Target, an HPt domain-containing protein from Bacteroidota: MVNKQAFTDTFQYFDKEVIIEIIDIFIDETPERLNGLEQNINEANFEKLRFNAHSLKGVVANFAAPAAVEKIKTLEKTAAELIETGGADFDKEIMLLNLATIKEMVYEMIEDLKVIKAES

Starting design, an 80-residue minibinder: NNGLSKKEVVLKTMRNMFDFYAENFDDEFLKAAKEFLEEVENAKSDDEVFDILEDFIDEYSYDFNENLFRLILKHIKESN

A model of the two together, with the target as the first chain:
Amino acid sequence: MVNKQAFTDTFQYFDKEVIIEIIDIFIDETPERLNGLEQNINEANFEKLRFNAHSLKGVVANFAAPAAVEKIKTLEKTAAELIETGGADFDKEIMLLNLATIKEMVYEMIEDLKVIKAES
Amino acid sequence: NNGLSKKEVVLKTMRNMFDFYAENFDDEFLKAAKEFLEEVENAKSDDEVFDILEDFIDEYSYDFNENLFRLILKHIKESN
């Protein structure tokens, strides 16, 4: 999931201890953000869903995982469309399946980052 | 640590993030990012660099990884 070379190139100007802290922030933060998105879908709160999907996209975007970013962009776009239509064609189960795919990608990033951390 | 000034570390790290991940961000954010880099380039002191970075984080925290960039700011301020 994570492009190791792109990650290394981005953070090459920091000491190994700082790179470890950068990785630990991502690992600690992202499960809670994913739980928040699930709650937004369950509550049909499309404004919060769009806002929090945009924020997660920004969090993930710095870790060299373009496939995960694309999935989060799609969720953000879907939330924006649901805001515009007042929830027309909202399918909670399909939306939760899309979030489950994003969760799998982010947890795969966490495992990739743990490997990078162990190699530092 | 590698002989770079605090300004240089900020410029190199932030430019790499914006350039490598440009497709992840919308055009409005990327325009703001370019203006941020110009402000840092023109900064006259380390304190001014810190203020510019902190203001950018405060304004655009939802467009990018706030916790990451506050950690970056902290380490740059504390480095020798």
């Amino acid at each position: 999931m994570v492009n190791k070379q792109a990650f290394t190139d981005t953070f090459q100007y920091f000491d190994k201890e700082v790179i470890i802290e950068i990785i630990d922030i991502f690992i600690d933060e992202t499960p809670e953000r994913l739980n928040g998105l699930e709650q937004n879908i369950n509550e049909a709160n499309f404004e919060k869903l769009r806002f929090n999907a945009h924020s997660l996209k920004g969090v993930v975007a710095n870790f060299a995982a373009p496939a995960a970013v694309e999935k989060i962009k799609t969720l953000e776009k879907t939330a924006a469309e649901l805001i515009e239509t007042g929830g027309a064609d909202f399918d909670k189960e399909i939306m939760l399946l899309n979030l489950a795919t994003i969760k799998e990608m982010v947890y795969e990033m966490i495992e990739d980052l743990k490997v990078i951390k162990a190699e530092s | 640590n590698n002989g770079l000034s605090k300004k240089e570390v900020v410029l190199k790290t932030m430019r790499n993030m914006f350039d490598f991940y440009a497709e992840n961000f919308d055009d409005e954010f990327l325009k703001a990012a370019k203006e941020f880099l110009e402000e840092v380039e023109n900064a006259k002191s380390d304190d001014e660099v810190f203020d510019i970075l902190e203001d950018f984080i405060d304004e655009y925290s939802y467009d990018f990884n706030e916790n990451l960039f506050r950690l970056i700011l902290k380490h740059i301020k504390e480095s020798n």

All structures and binding outcomes here were computed predictions; none was measured.

The first step, D63L/L71Y, gave a predicted loss against the starting design. Binder D63 in helix 3 had hydrogen-bonded to target H54, and L71 in helix 4 had rested on target E21, I22 and I25. Leucine cannot make that hydrogen bond, and tyrosine may have been too bulky, but the variant could not be placed reliably on the target, so the cause stayed uncertain.

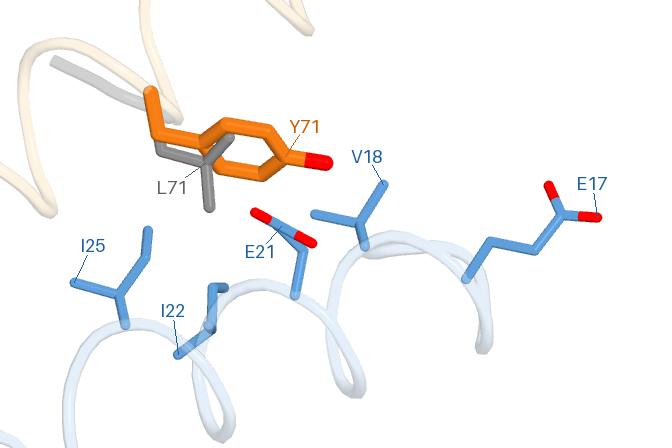
L71Y beside target E21, I22 and I25, with the old side chain in gray, the new one in orange and target residues in blue. In every panel, a dashed line is a polar contact in that particular model; the text counts only contacts that most of the models share.

With F20L/I72L the modelled interface improved, and this variant became the working design. In binder helix 1, F20 had only grazed target A6, whereas L20 lay against target A64. In helix 4, L72 kept the contact with target F14 and added I22. Nearby, binder Y21 and N24 gained hydrogen bonds to target N62 and K57, respectively. Leucine's shape may have suited these hydrophobic spots better, though neither substitution was tested alone.

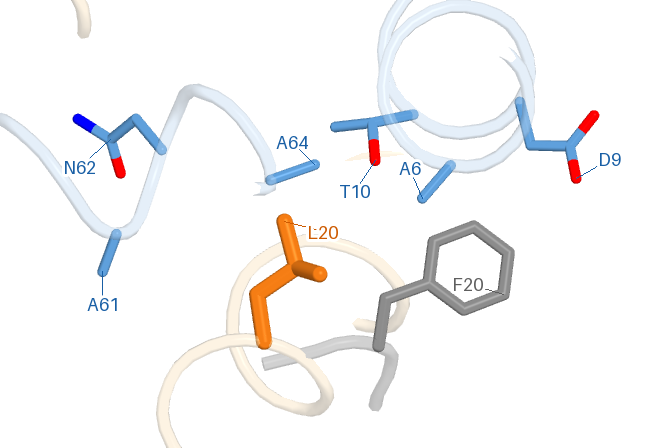
F20L with target A6, T10, N62 and A64.

K12E/L72A led to a predicted loss. Binder position 12 in helix 1 touched target Y13 as either lysine or glutamate. A72 still met target F14 but no longer reached I22, and the hydrogen bonds just gained by binder Y21 and N24 disappeared. Alanine was probably too short to fill this hydrophobic patch, although the charge reversal could also have contributed.

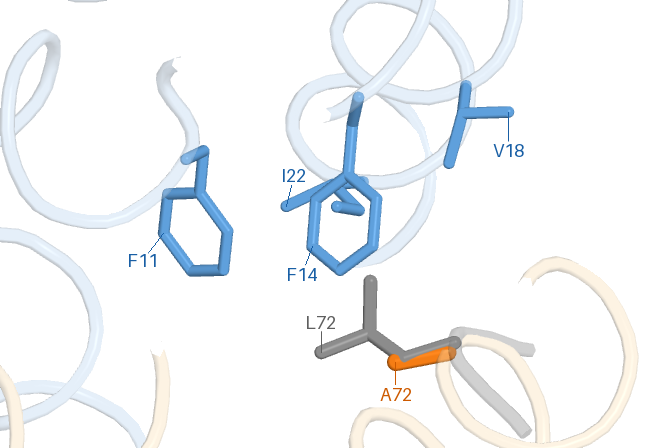
L72A with target F11, F14, V18 and I22.

V9L/K12F left the prediction essentially unchanged and was not kept. In binder helix 1, position 9 moved its contact from target Y13 to F14, while F12 covered target Q12 as well as Y13. Binder H75 gained a hydrogen bond to target E21, but N16 lost one to the backbone of target D9. More hydrophobic bulk against this target loop brought no evident net benefit.

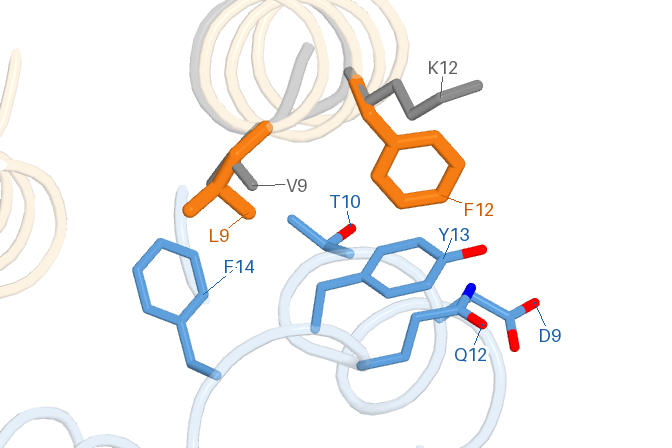
V9L/K12F beside target Q12, Y13 and F14.

The modelled interface deteriorated sharply with L68R/F69L. In binder helix 4, L68 had nestled among target F11, I22, N62 and F63, while F69 had only brushed target N62. The variant had no dependable binding geometry from which to read new contacts. Burying a charged arginine in that largely hydrophobic pocket was a plausible cause, though the two substitutions were not separated.

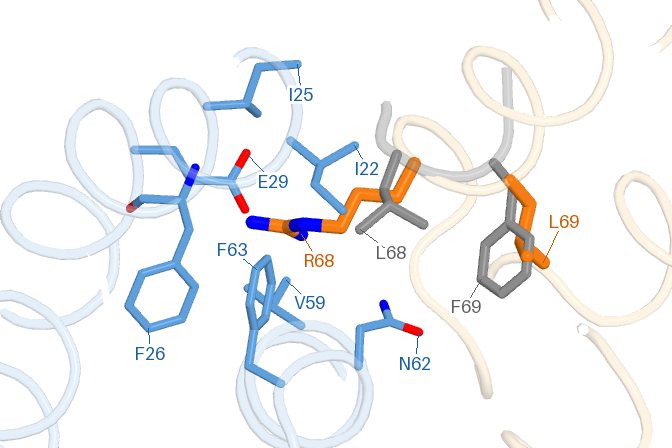
L68R/F69L with target I22, I25, N62 and F63.

N24F/F25G, in the loop after binder helix 1, made no appreciable difference to the prediction and was set aside. Position 24 kept its backbone hydrogen bond to target K57 and its contact with V69, exchanging target K73 for P66. Binder F25 had spread across target H54, K57, G58 and A61, whereas glycine held no lasting contact. A benefit at one position might have masked a cost at the other.

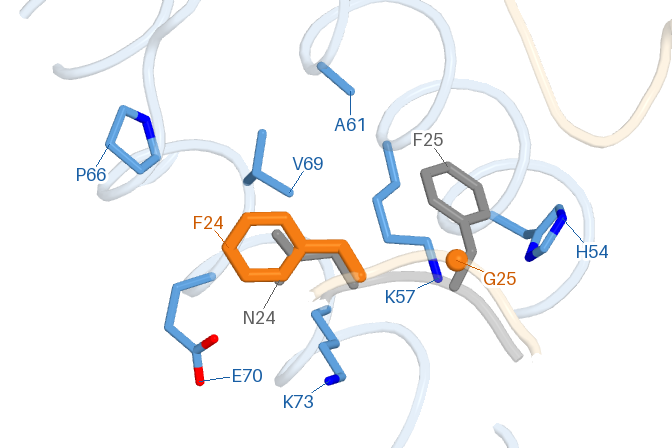
N24F/F25G with target H54, K57, A61, P66 and V69.

N65D/N67K produced a predicted gain and was carried into the working design. Binder loop residue 65 stayed against target V59. In helix 4, N67 had scarcely reached target I25 and E29, but the longer K67 lay along both and formed a salt bridge with E29. Lysine offers a hydrocarbon stem and a positive tip, which plausibly suited this mixed patch, although its share of the gain was not isolated.

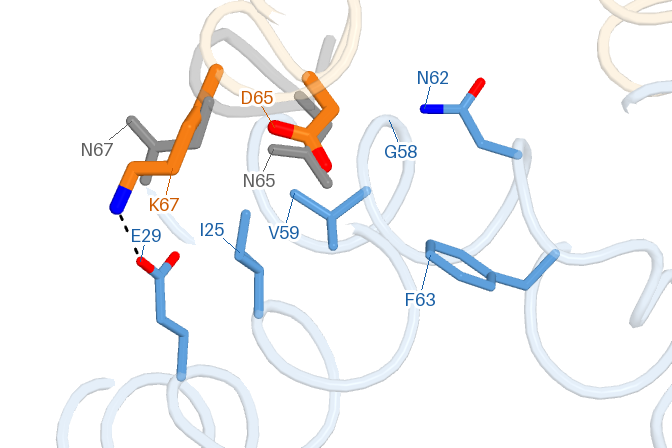
N65D/N67K with target I25, E29 and V59.

A large predicted loss followed N1Y/F64H. Both positions lay in binder loops and made only marginal contact before and after, residue 1 with target Y13 and residue 64 with target G58. The contacts did not explain this result.

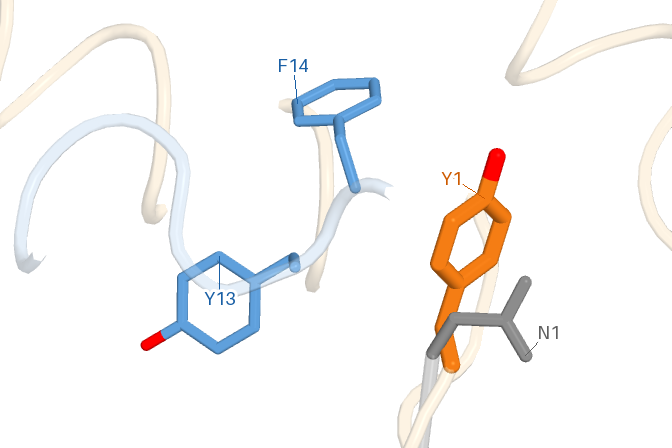
N1Y near target Y13 and F14.

With M17N/L71N, the modelled interface deteriorated greatly. Binder M17 in helix 1 had lain against target T10, F11 and N62, and asparagine replaced all of that with a hydrogen bond to N62. Binder position 71 kept target E21 and added I25, while N16 and Y21 lost hydrogen bonds to the target. Small polar amides probably made poor substitutes for hydrophobic side chains at one or both sites.

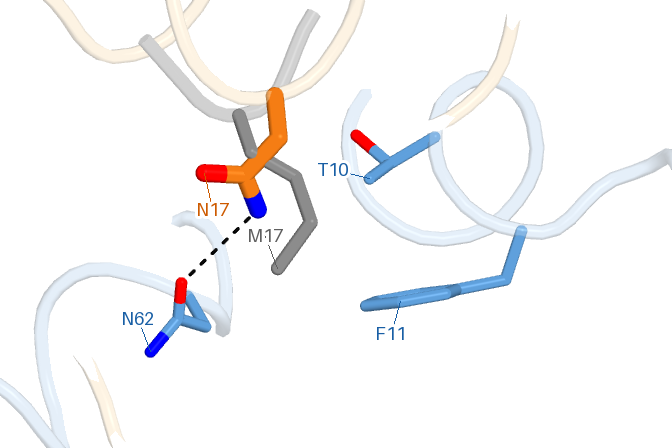
M17N with target T10, F11 and N62.

M17F/Y62N brought a large predicted loss. Binder F17 touched target N62 but gave up T10 and F11, and the neighbouring N16 lost its hold on target D9 and T10. In binder helix 3, the new asparagine kept tyrosine's contact with target F51 and added hydrogen bonds to target S55 and, through its backbone, H54. Those bonds did not rescue the pair, perhaps because a rigid ring fitted poorly where flexible methionine had been.

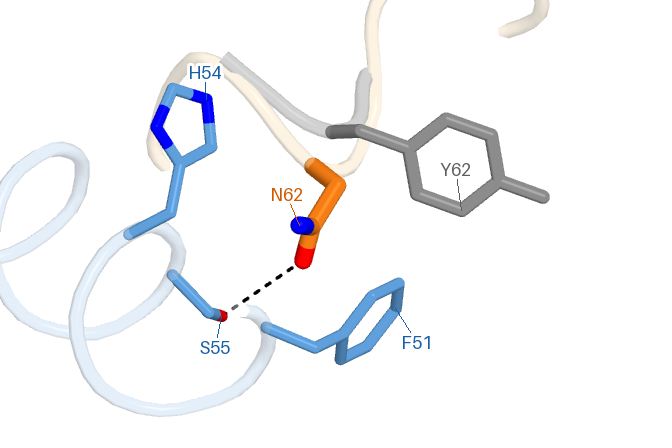
Y62N with target F51, H54 and S55.

N24F/F64I gave a large predicted gain and became part of the working design. Binder F24 retained the backbone hydrogen bond to target K57 and widened the contact from target V69 and K73 to include P66 and E70. Binder I64, like the phenylalanine before it, only skimmed target G58. Helix 1 contacts shifted too, with binder N16 gaining a hydrogen bond to the backbone of target T10. A broad ring covering the target helix offered the most visible explanation, but an indirect contribution from I64 remained possible.

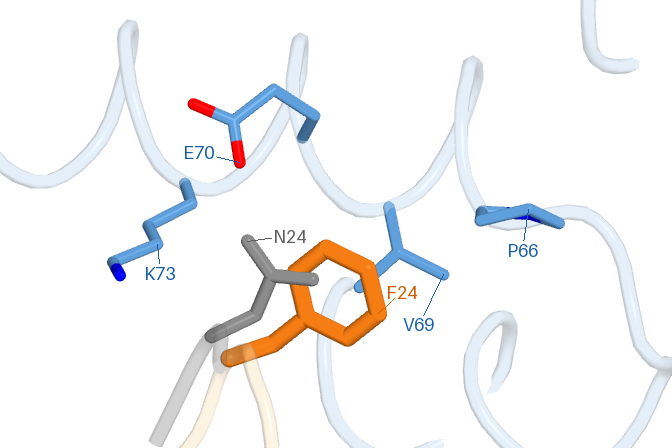
N24F with target P66, V69, E70 and K73.

The next step, L20V/D65N, ended in a predicted loss. Binder L20 had contacted target T10, N62 and A64, while the shorter valine merely brushed target A61 and N62. Restoring binder N65 removed a negative charge near target E29 and added hydrogen bonds to the backbone of target G58 and V59. These apparent advantages may have been outweighed by looser packing along helix 1, where binder N16 also lost its hydrogen bonds to the target backbone.

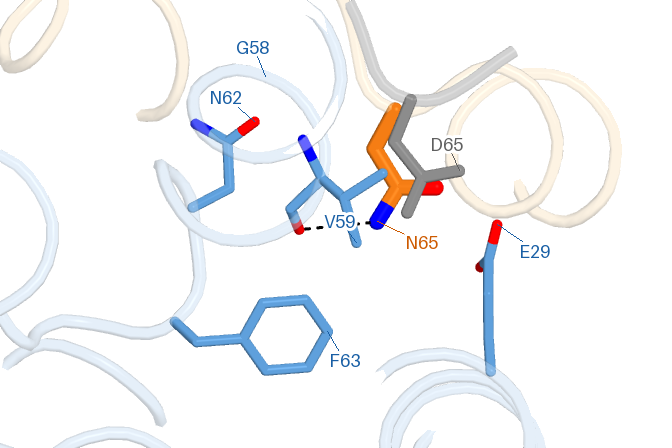
D65N with target E29, G58 and V59.

Under Y62F/I76Y the modelled interface deteriorated. Without its hydroxyl, binder residue 62 kept target F51 but lost H54. Position 76 in helix 4 met target F14 with either side chain, yet binder V9 shifted from target F14 to Y13, and M17 lost target F11. The missing hydroxyl or crowding by the larger Y76 could each have been responsible.

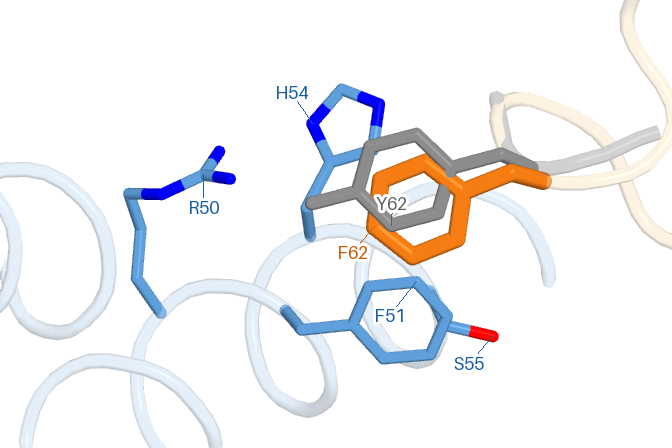
Y62F with target R50, F51, H54 and S55.

F24V/D65K resulted in a predicted loss. Binder V24 preserved the backbone hydrogen bond and sat against target K57, A61 and V69, but surrendered the ring's contacts with P66, E70 and K73. Binder K65 turned the like-charge pairing with target E29 into a salt bridge, while coming close to the positive target R33. Reduced coverage at position 24 and a new repulsion may have cost more than the salt bridge returned.

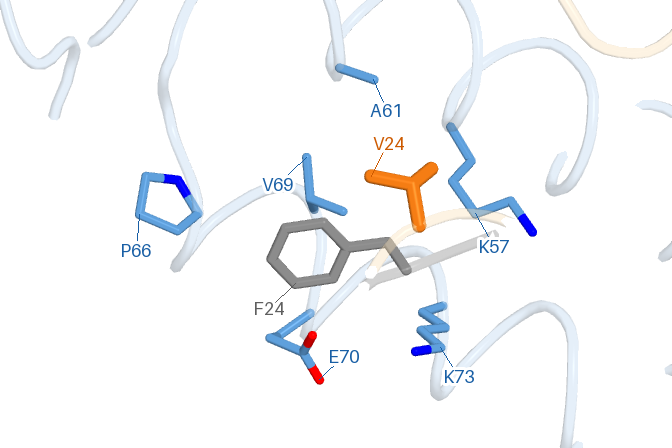
F24V with target K57, A61, P66, V69, E70 and K73.

The prediction held steady with M17L/E39K, so the working design stayed as it was. Binder M17 at this stage contacted only target F11, whereas leucine reached target T10 and N62 as well. Position 39 in binder helix 2 had no persistent target contact with either charge. Leucine appeared to be an adequate aliphatic replacement for methionine.

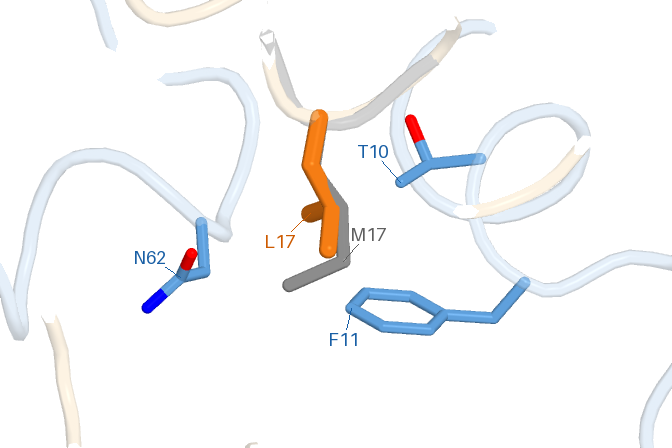
M17L with target T10, F11 and N62.

F25I/D63E made the modelled interface deteriorate. Binder E63 preserved the hydrogen bond to target H54, but I25 lost the contacts that phenylalanine had made with target K57 and A61. The backbone hydrogen bonds from binder E23 to target K73 and from binder F24 to target K57 also vanished. This suggested that the F25 ring helped seat the loop, although a cost from the longer E63 could not be excluded.

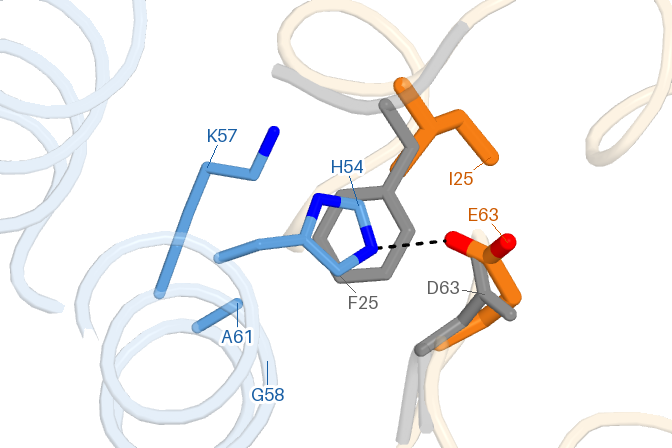
F25I/D63E with target H54, K57, G58 and A61.

For F24Y/F25Y, the outcome was a large predicted loss. Binder Y24 kept most of its contacts but lost target P66, while Y25 left target K57 and only glanced off A61 and N62. Binder L20 also came away from target T10 and N62. Each substitution added just a hydroxyl, so at least one ring site seemed to have little room for an extra polar group.

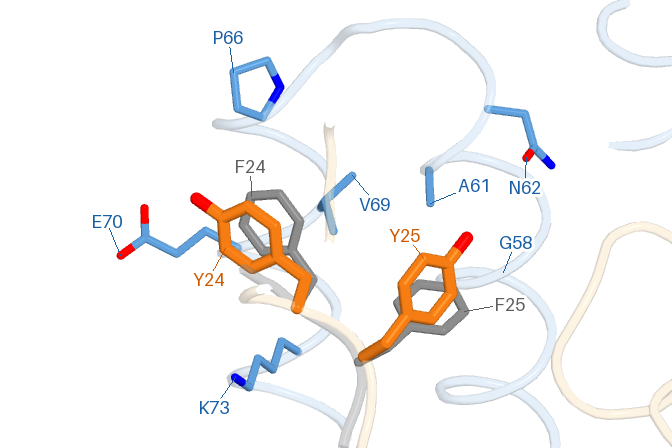
F24Y/F25Y with target A61, N62, P66, V69 and K73.

N16K/E23K was roughly neutral in the prediction and was not adopted. Binder K16 leaned on target D9 and T10 in place of asparagine's hydrogen bonds to their backbone. Binder loop residue 23 bonded to target K73 through its own backbone, which probably explained why that contact survived the charge reversal.

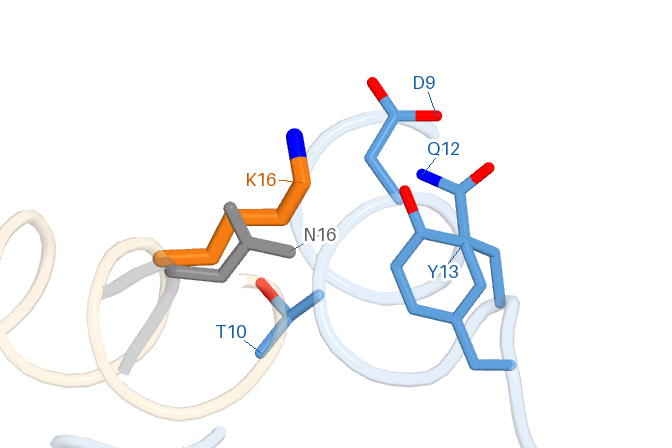
N16K with target D9, T10, Q12 and Y13.

M17L/Y21M came out about level with the working design and was not carried forward. Binder L17 again reached target T10, F11 and N62. In the same helix, M21 only grazed target A61 and N62, where tyrosine had contacted both and hydrogen-bonded to N62. Either the tyrosine mattered less than its contacts implied, or the added packing from leucine compensated.

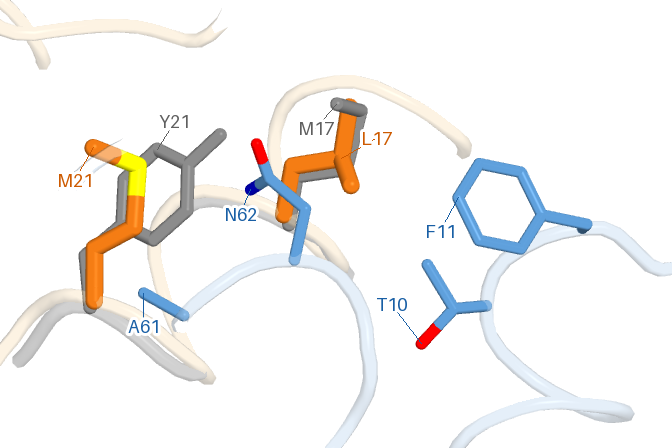
M17L/Y21M with target T10, F11, A61 and N62.

The best design overall carried F20L/N24F/F64I/N65D/N67K/I72L. It showed a large predicted gain over the start, and its interface was modelled with confidence.

Final sequence: NNGLSKKEVVLKTMRNMFDLYAEFFDDEFLKAAKEFLEEVENAKSDDEVFDILEDFIDEYSYDIDEKLFRLLLKHIKESN

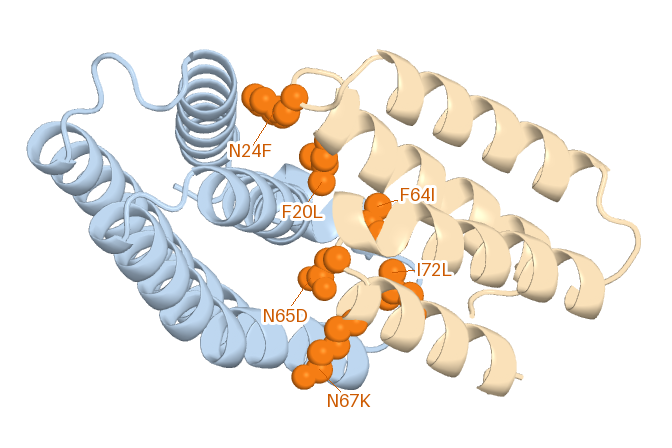
The whole final complex, with the target in pale blue, the binder in pale orange and the side chains of F20L/N24F/F64I/N65D/N67K/I72L as orange spheres.

Taken together, the predictions favored well-fitted hydrophobic side chains over two regions of the target, though paired substitutions left each position's role an inference. Around target F11, F14, I22, N62 and A64, they favored medium-sized aliphatic residues on binder helices 1 and 4: methionine or leucine at 17, leucine at 20, 68, 71 and 72, and isoleucine at 76. In the binder loop they favored phenylalanine at 24, covering target P66, V69, E70 and K73, and at 25, against target K57 and A61.

Among the polar contacts, the predictions favored binder Y62 and D63 beside target F51 and H54, and the D65/K67 pair near target V59, I25 and E29, although the K67 salt bridge did not persist in the final model. Binder positions 9, 16, 21, 23 and 39 appeared to tolerate the replacements tried. The substitutions to avoid, as judged by the pairs with predicted losses, were charged or polar residues at 17, 68 and 71, an aromatic ring at 17, small aliphatic side chains at 20, 24 and 72, and hydroxyls on the rings at 24 and 25. New hydrogen bonds or salt bridges did not improve the modelled interface when hydrophobic packing was lost alongside them.